Engineer: The target is an archaeal FeS cluster biogenesis domain-containing protein, and the binder is a nanobody.

Target: MITVTSKAVETINAIVKEAKKTDPIRVFFAGYSCSGPSYMMAFDKKKDEDIETKVDGFTLIYEKGLEEELKEAIVDSVDTPEGPGVIVRVKPTGTTACSTCAGCH

Starting design: QVQLVESGGGLVQPGGSLRLSCAASRSLSSFDFVGWYRQAPGKERESVASHLPGYGTYYADSVKGRFTISRDNAKNTVYLQMNSLKPEDTAVYYCTTASRALLERSWGQGTQVTVSS

This is the structural model for those sequences.
């Protein structure tokens, strides 16, 4: 089951309050990072085949096909240049590009 | 919601180069993730290149060393420099952005790249 840290719950609820949205929050594949597949989160409408997880103050949704990839995932809070945000941590799968710094091409 | 418009696609010979641009309708400073995907006819859309601050830059093995992703936040534009193009690179290329702090994502409409002798 995907886990949301207490700090991430606070961060997401603050974002939800500021955005004034009642939509669920989708966890989706966003591409690859240097450590492997990267997942992100965004407001979205629920689809019939989505898996739904209720959290304190909001609902997470994701495609059934991602269940295995996300069952050990952890949603955590992170500081970004635009303010507090969230990340999805999954087990690393990449090997070589991880040595490059952020901001390198 | 940010709007993304890709440009710079076209027909090019094998070994040639193209630079794709993705113009955003508003500041990209609020959207820290950027990426390029492509979809060839009859195939699934695949990630080609992406960048997320703190996680680095990723390239698919098939394009590593030939393609370079970059962004210019002052121009609100994301780029994909494609060198040493091969017929296998023929696809519609899409850009995408997402924000960890706004919980938003956007996709462009796509630009066609055709590599053919």
């Amino acid at each position: 089951m995907i886990t949301v840290t207490s700090k991430a719950v606070e961060t997401i609820n603050a974002i939800v309050k500021e955005a004034k949205k009642t939509d669920p929050i989708r966890v989706f594949f966003a591409g690859y990072s240097c450590s492997g597949p990267s997942y992100m989160m965004a407001f979205d409408k629920k689809k019939d085949e989505d898996i739904e997880t209720k959290v304190d103050g909001f609902t997470l949704i994701y495609e059934k096909g991602l269940e295995e990839e996300l069952k050990e995932a952890i949603v955590d809070s992170v500081d970004t240049p635009e303010g507090p945000g969230v990340i999805v941590r999954v087990k690393p799968t990449g090997t070589t590009a991880c040595s490059t710094c952020a901001g390198c091409h | 919601q940010v709007q993304l418009v890709e440009s710079g696609g076209g027909l090019v010979q094998p070994g040639g180069s193209l630079r794709l641009s993705c113009a955003a309708s508003r500041s990209l400073s609020s959207f820290d993730f950027v990426g390029w995907y492509r979809q060839a006819p009859g195939k699934e859309r695949e990630s080609v290149a992406s960048h997320l601050p703190g996680y680095g830059t990723y390239y698919a093995d098939s394009v590593k060393g030939r393609f370079t992703i970059s962004r210019d936040n002052a121009k609100n534009t994301v780029y994909l420099q494609m060198n040493s193009l091969k017929p296998e690179d023929t696809a519609v290329y899409y850009c995408t952005t997402a924000s960890r702090a706004l919980l938003e994502r956007s996709w462009g409409q796509g630009t066609q790249v055709t590599v053919s002798s």

Where is the site?

Analyst: Mainly on the target's strands, around F28 to Y32 and M40 to F43, with helix residue I15 nearby. Numbering is sequential along each chain, without an antibody scheme. Every structure and binding outcome here is computed, not measured.

Engineer: Take F33Y with L102T. In CDR1, F33 rests on target A30 and M40; in CDR3, L102 grazes target I15 and F43. An upgrade?

Analyst: Yes, a predicted upgrade, and the new incumbent. Y33 keeps both contacts and adds target F28, while T102 still only grazes. Binder Y58 also reaches target F29. Broader aromatic packing may help, but this design cannot apportion credit.

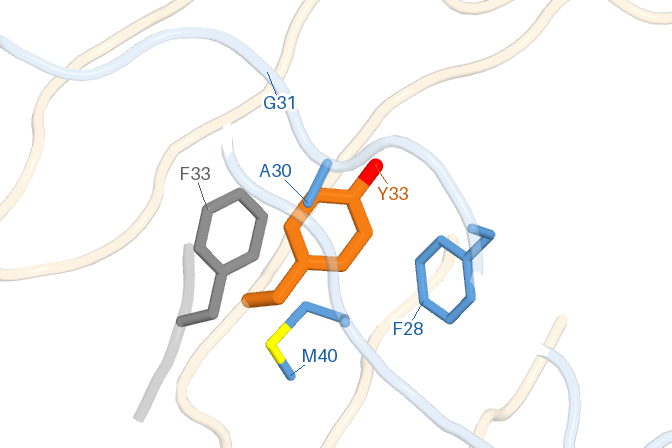
F33Y beside target F28, A30, G31 and M40, with the old side chain gray, the new one orange and target residues blue. These views use one predicted model apiece and draw its polar contacts as dashes; some don't hold up in repeat predictions, and the text doesn't count them.

Engineer: Rate R105Q. This CDR3 arginine lies against target F28 and A42.

Analyst: Most likely neutral for predicted binding, so R105 stays. Glutamine retains F28, suggesting the positive charge is dispensable.

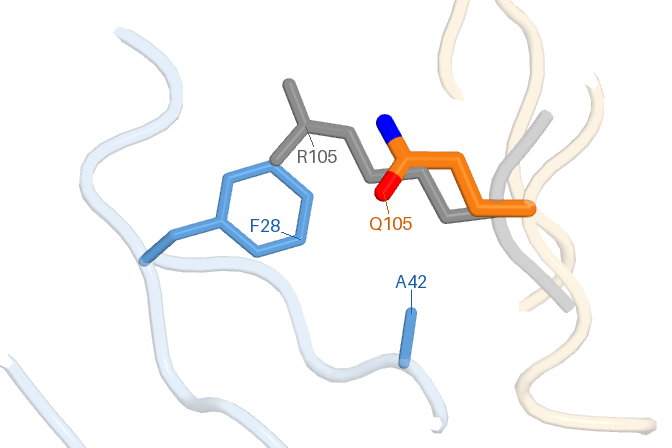
R105Q beside target F28 and A42.

Engineer: Do P53V and R105L improve affinity? P53, in CDR2, has no lasting target contact; R105 meets target F28 and A42.

Analyst: No, predicted affinity is poorer. V53 makes no lasting contact either, and L105 keeps only A42. Losing F28 or the proline's rigidity could be responsible.

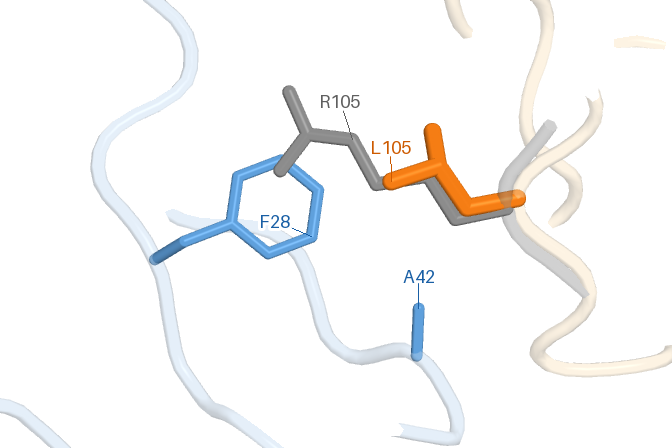
R105L beside target F28 and A42.

Engineer: In CDR3, S99 brushes target M40, M41 and E82. Is S99I an upgrade?

Analyst: Yes, a predicted upgrade, and it joins the incumbent. I99 itself only brushes M40 and E82, but binder L52 gains target A30 and binder R100 gains target T80. The branched side chain may steady the loop.

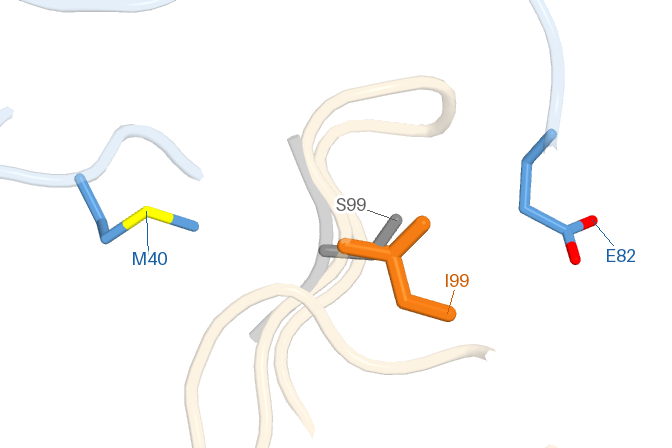
S99I beside target M40 and E82.

Engineer: Rate Y58D with A101V. In CDR2, Y58 covers target F29, G31 and Y32; in CDR3, A101 touches target E82 and G83.

Analyst: Very harmful, the predictions say. D58 loses F29, and V101 sits against target T80 and E82. Replacing a ring with a small charged group is plausibly costly, though valine may contribute.

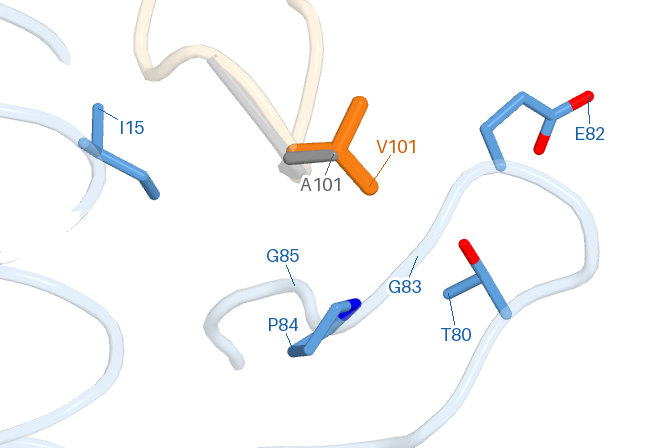
A101V near target T80, E82 and G83.

Engineer: CDR3's L103 nestles among target I15, I25, M41 and F43, with a backbone hydrogen bond to F43. Does L103F improve affinity?

Analyst: No, predicted affinity is about equal, so leucine stays. F103 keeps all that and adds target I12, A42 and V86. However, binder L52 and R100 lose contacts, and framework E44 and R45 approach like charges on the target, perhaps cancelling the gain.

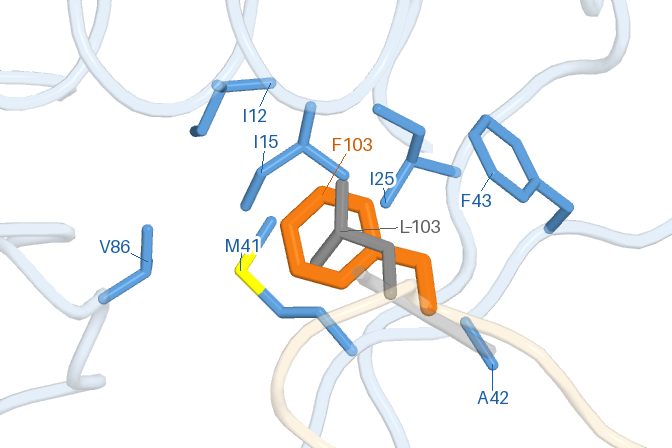
L103F among target I12, I15, I25, M41, F43 and V86.

Engineer: Are L52F and Y55N an upgrade? In CDR2, L52 touches target A30 and M40, and Y55 touches target S33.

Analyst: No, a predicted sideways move, and neither is kept. F52 trades M40 for target G31 to S33 and S38, while N55 has no stable contact. The changes may offset each other.

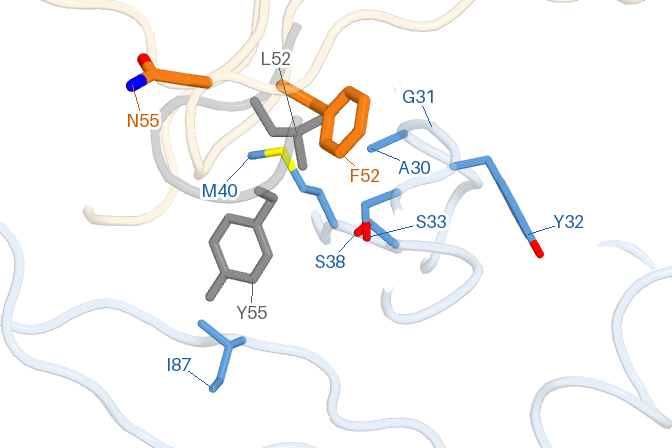
L52F and Y55N near target A30, Y32, S33, S38 and M40.

Engineer: Rate I99V, where isoleucine skims target M40 and E82.

Analyst: Most likely neutral in the predictions; I99 stays. Valine skims only M40, consistent with branching mattering more than reach.

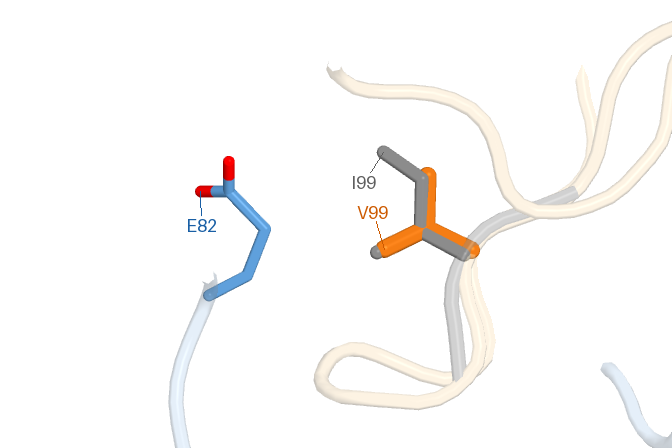
I99V beside target E82.

Engineer: CDR2's G56 just grazes target Y32. Does G56L improve affinity?

Analyst: No, modelled affinity is poorer. L56 contacts target Y32 and C101 and forms a backbone hydrogen bond with Y32. Those gains don't explain the decline; perhaps the loop needs glycine's flexibility.

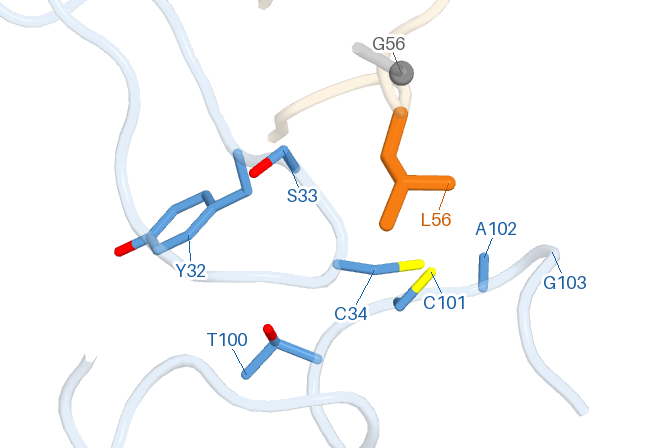
G56L near target Y32, S33 and C101.

Engineer: Are Y55L and Y58N an upgrade? Y55 leans on target S33, and Y58 on target F29, G31 and Y32.

Analyst: No, a predicted downgrade. L55 makes only glancing contacts. N58 hydrogen-bonds to the Y32 backbone but loses F29, while binder Y33 and L52 lose target F28 and M40 respectively. The new bond apparently cannot repay the lost packing.

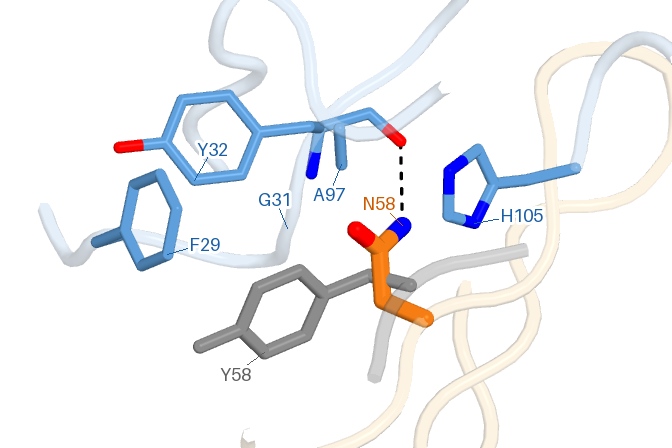
Y58N beside target F29, G31 and Y32.

Engineer: Rate Y58L alone, replacing that ring on target F29, G31 and Y32.

Analyst: Strongly harmful to predicted binding. Leucine touches target Y32 and S33, abandoning F29 and G31. Hydrophobicity alone seems insufficient; tyrosine's flat shape and reach probably matter.

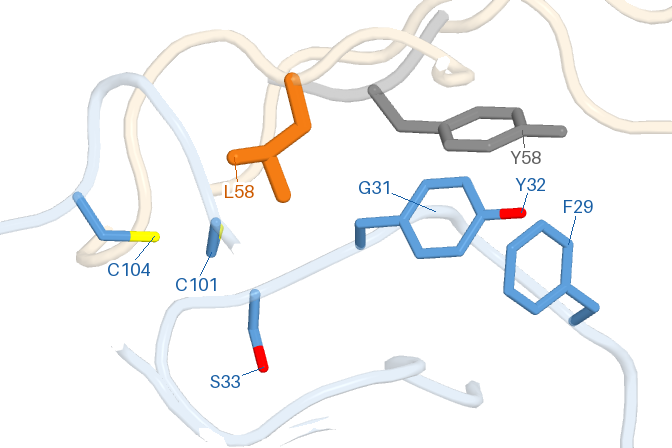
Y58L near target F29, G31, Y32 and S33.

Engineer: R105 currently rests on target F28. Does R105I improve affinity?

Analyst: No, predicted affinity is far poorer. Isoleucine touches both F28 and target A42, so its own contacts don't explain that, though binder R100 loses target T80. With glutamine tolerated, this position seems to prefer a flexible side chain with a polar tip.

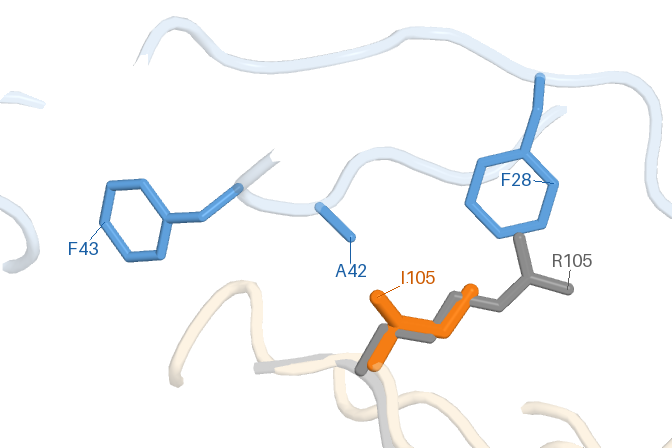
R105I beside target F28, A42 and F43.

Engineer: Are L52H and Y58F an upgrade? L52 meets target A30 and M40; Y58 spans target F29, G31 and Y32.

Analyst: No, a large predicted downgrade. H52 hydrogen-bonds to the A30 backbone but loses M40. F58 loses F29, and binder Y33 loses target F28. Either the missing hydroxyl or the polar histidine could be responsible.

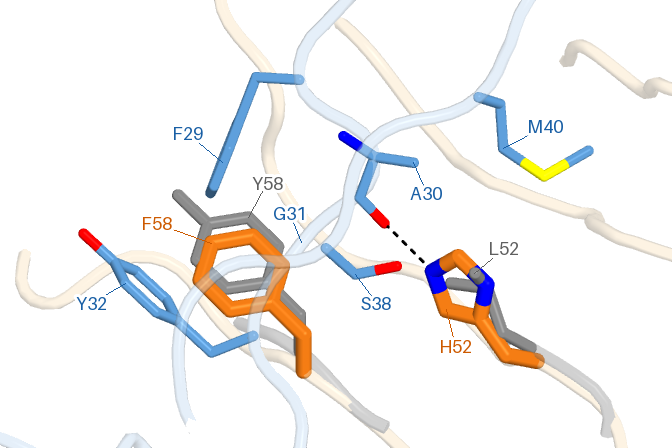
L52H and Y58F near target F29, A30, G31, Y32 and M40.

Engineer: Rate L103Y, at the leucine lodged among target I15, I25, M41 and F43.

Analyst: Very harmful, by prediction. Y103 keeps the backbone bond and adds target I12 and A42, but binder R100 and A101 lose contacts. Since phenylalanine is tolerated, the likely problem is a hydroxyl in a greasy pocket.

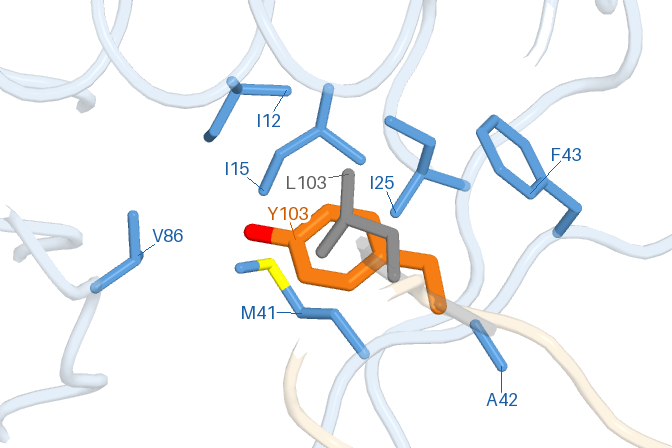
L103Y among target I12, I15, I25, M41 and F43.

Engineer: T102 lightly touches target I15 and F43. Does reverting with T102L improve affinity?

Analyst: No, computed affinity is poorer. Leucine touches the same pair just as lightly, so contacts offer little explanation. Threonine appears useful in its own right, perhaps by shaping CDR3.

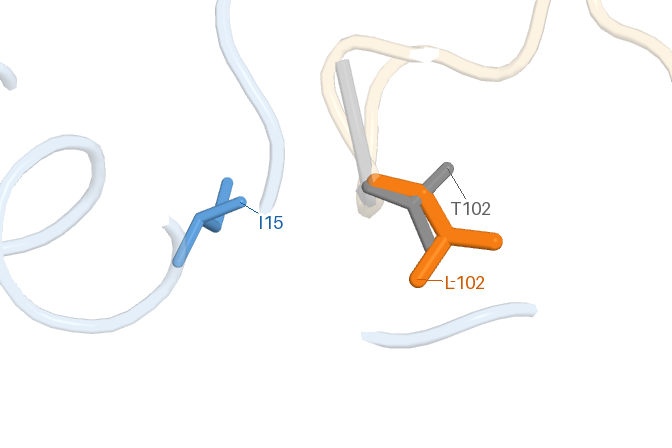
T102L beside target I15.

Engineer: Are Y58V and R100H an upgrade? Y58 covers target F29, G31 and Y32; CDR3's R100 lies along target M40, T80 and I87.

Analyst: No, a steep predicted downgrade, and the binder shifts position. V58 touches target Y32 and S33, and H100 only target G85. Shortening both side chains probably removes two supports, though their effects cannot be separated.

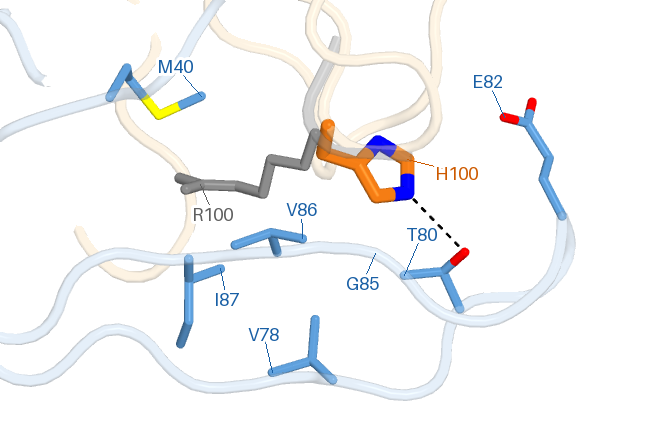
R100H near target M40, T80, G85 and I87.

Engineer: Rate Y55R with L103F. Y55 touches target S33; L103 sits among target I15, I25, M41 and F43.

Analyst: Most likely beneficial for predicted binding, and this becomes the incumbent. The binder repositions, R55 forms a backbone hydrogen bond with target C104, and F103 adds target I12, A42 and V86. L103F alone is neutral, so the gain presumably comes from R55 or the pairing.

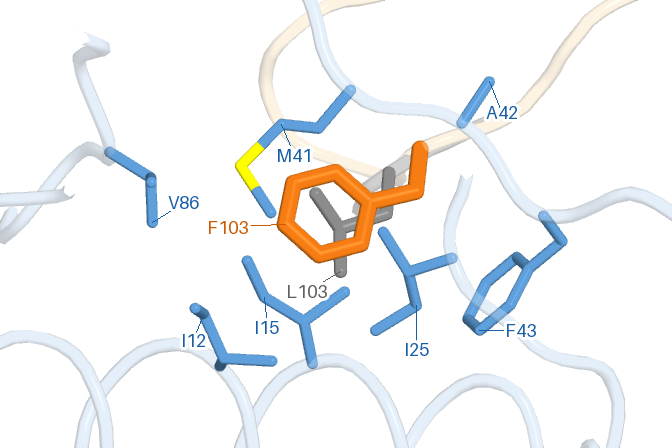
L103F among target I12, I15, I25, M41, F43 and V86.

Engineer: Which design is best overall?

Analyst: That one, carrying F33Y, Y55R, S99I, L102T and L103F. It is predicted to bind far better than the start, with a confidently modelled interface.

Final design: QVQLVESGGGLVQPGGSLRLSCAASRSLSSFDYVGWYRQAPGKERESVASHLPGRGTYYADSVKGRFTISRDNAKNTVYLQMNSLKPEDTAVYYCTTAIRATFERSWGQGTQVTVSS

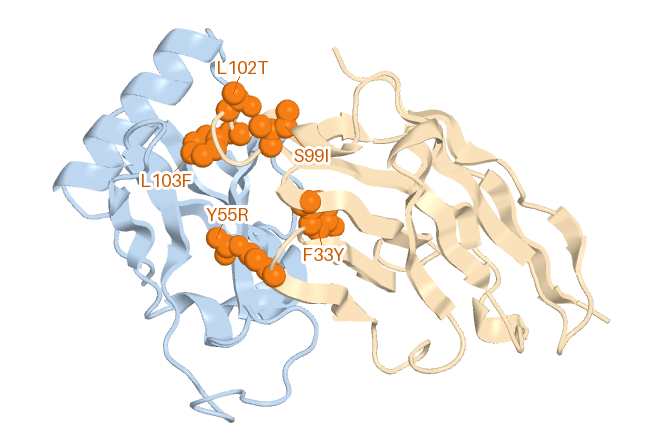
The final complex, target pale blue and binder pale orange, with side chains that differ from the start as orange spheres.

Engineer: What does this target want from a binder?

Analyst: The predictions favor two anchors. One is tyrosine at binder 58, across target F29, G31 and Y32; every design replacing it loses F29 and fares worse. The other is leucine or phenylalanine at binder 103, filling the hydrophobic pocket and bonding to target F43's backbone.

Around them, the favored binder has Y33, L52 and R100 covering target F28, A30 and M40 between them. It has isoleucine or valine at 99, threonine at 102, arginine or glutamine at 105, glycine at 56, and R55 paired with F103.

The predictions disfavor a hydroxyl at 103, isoleucine at 105, and leucine at 56, 58 or 102. Binder E44 remains near target E49 and E63, and binder R45 near target K47, possible repulsions that no edit tests. Extra contacts alone do not guarantee better predicted binding.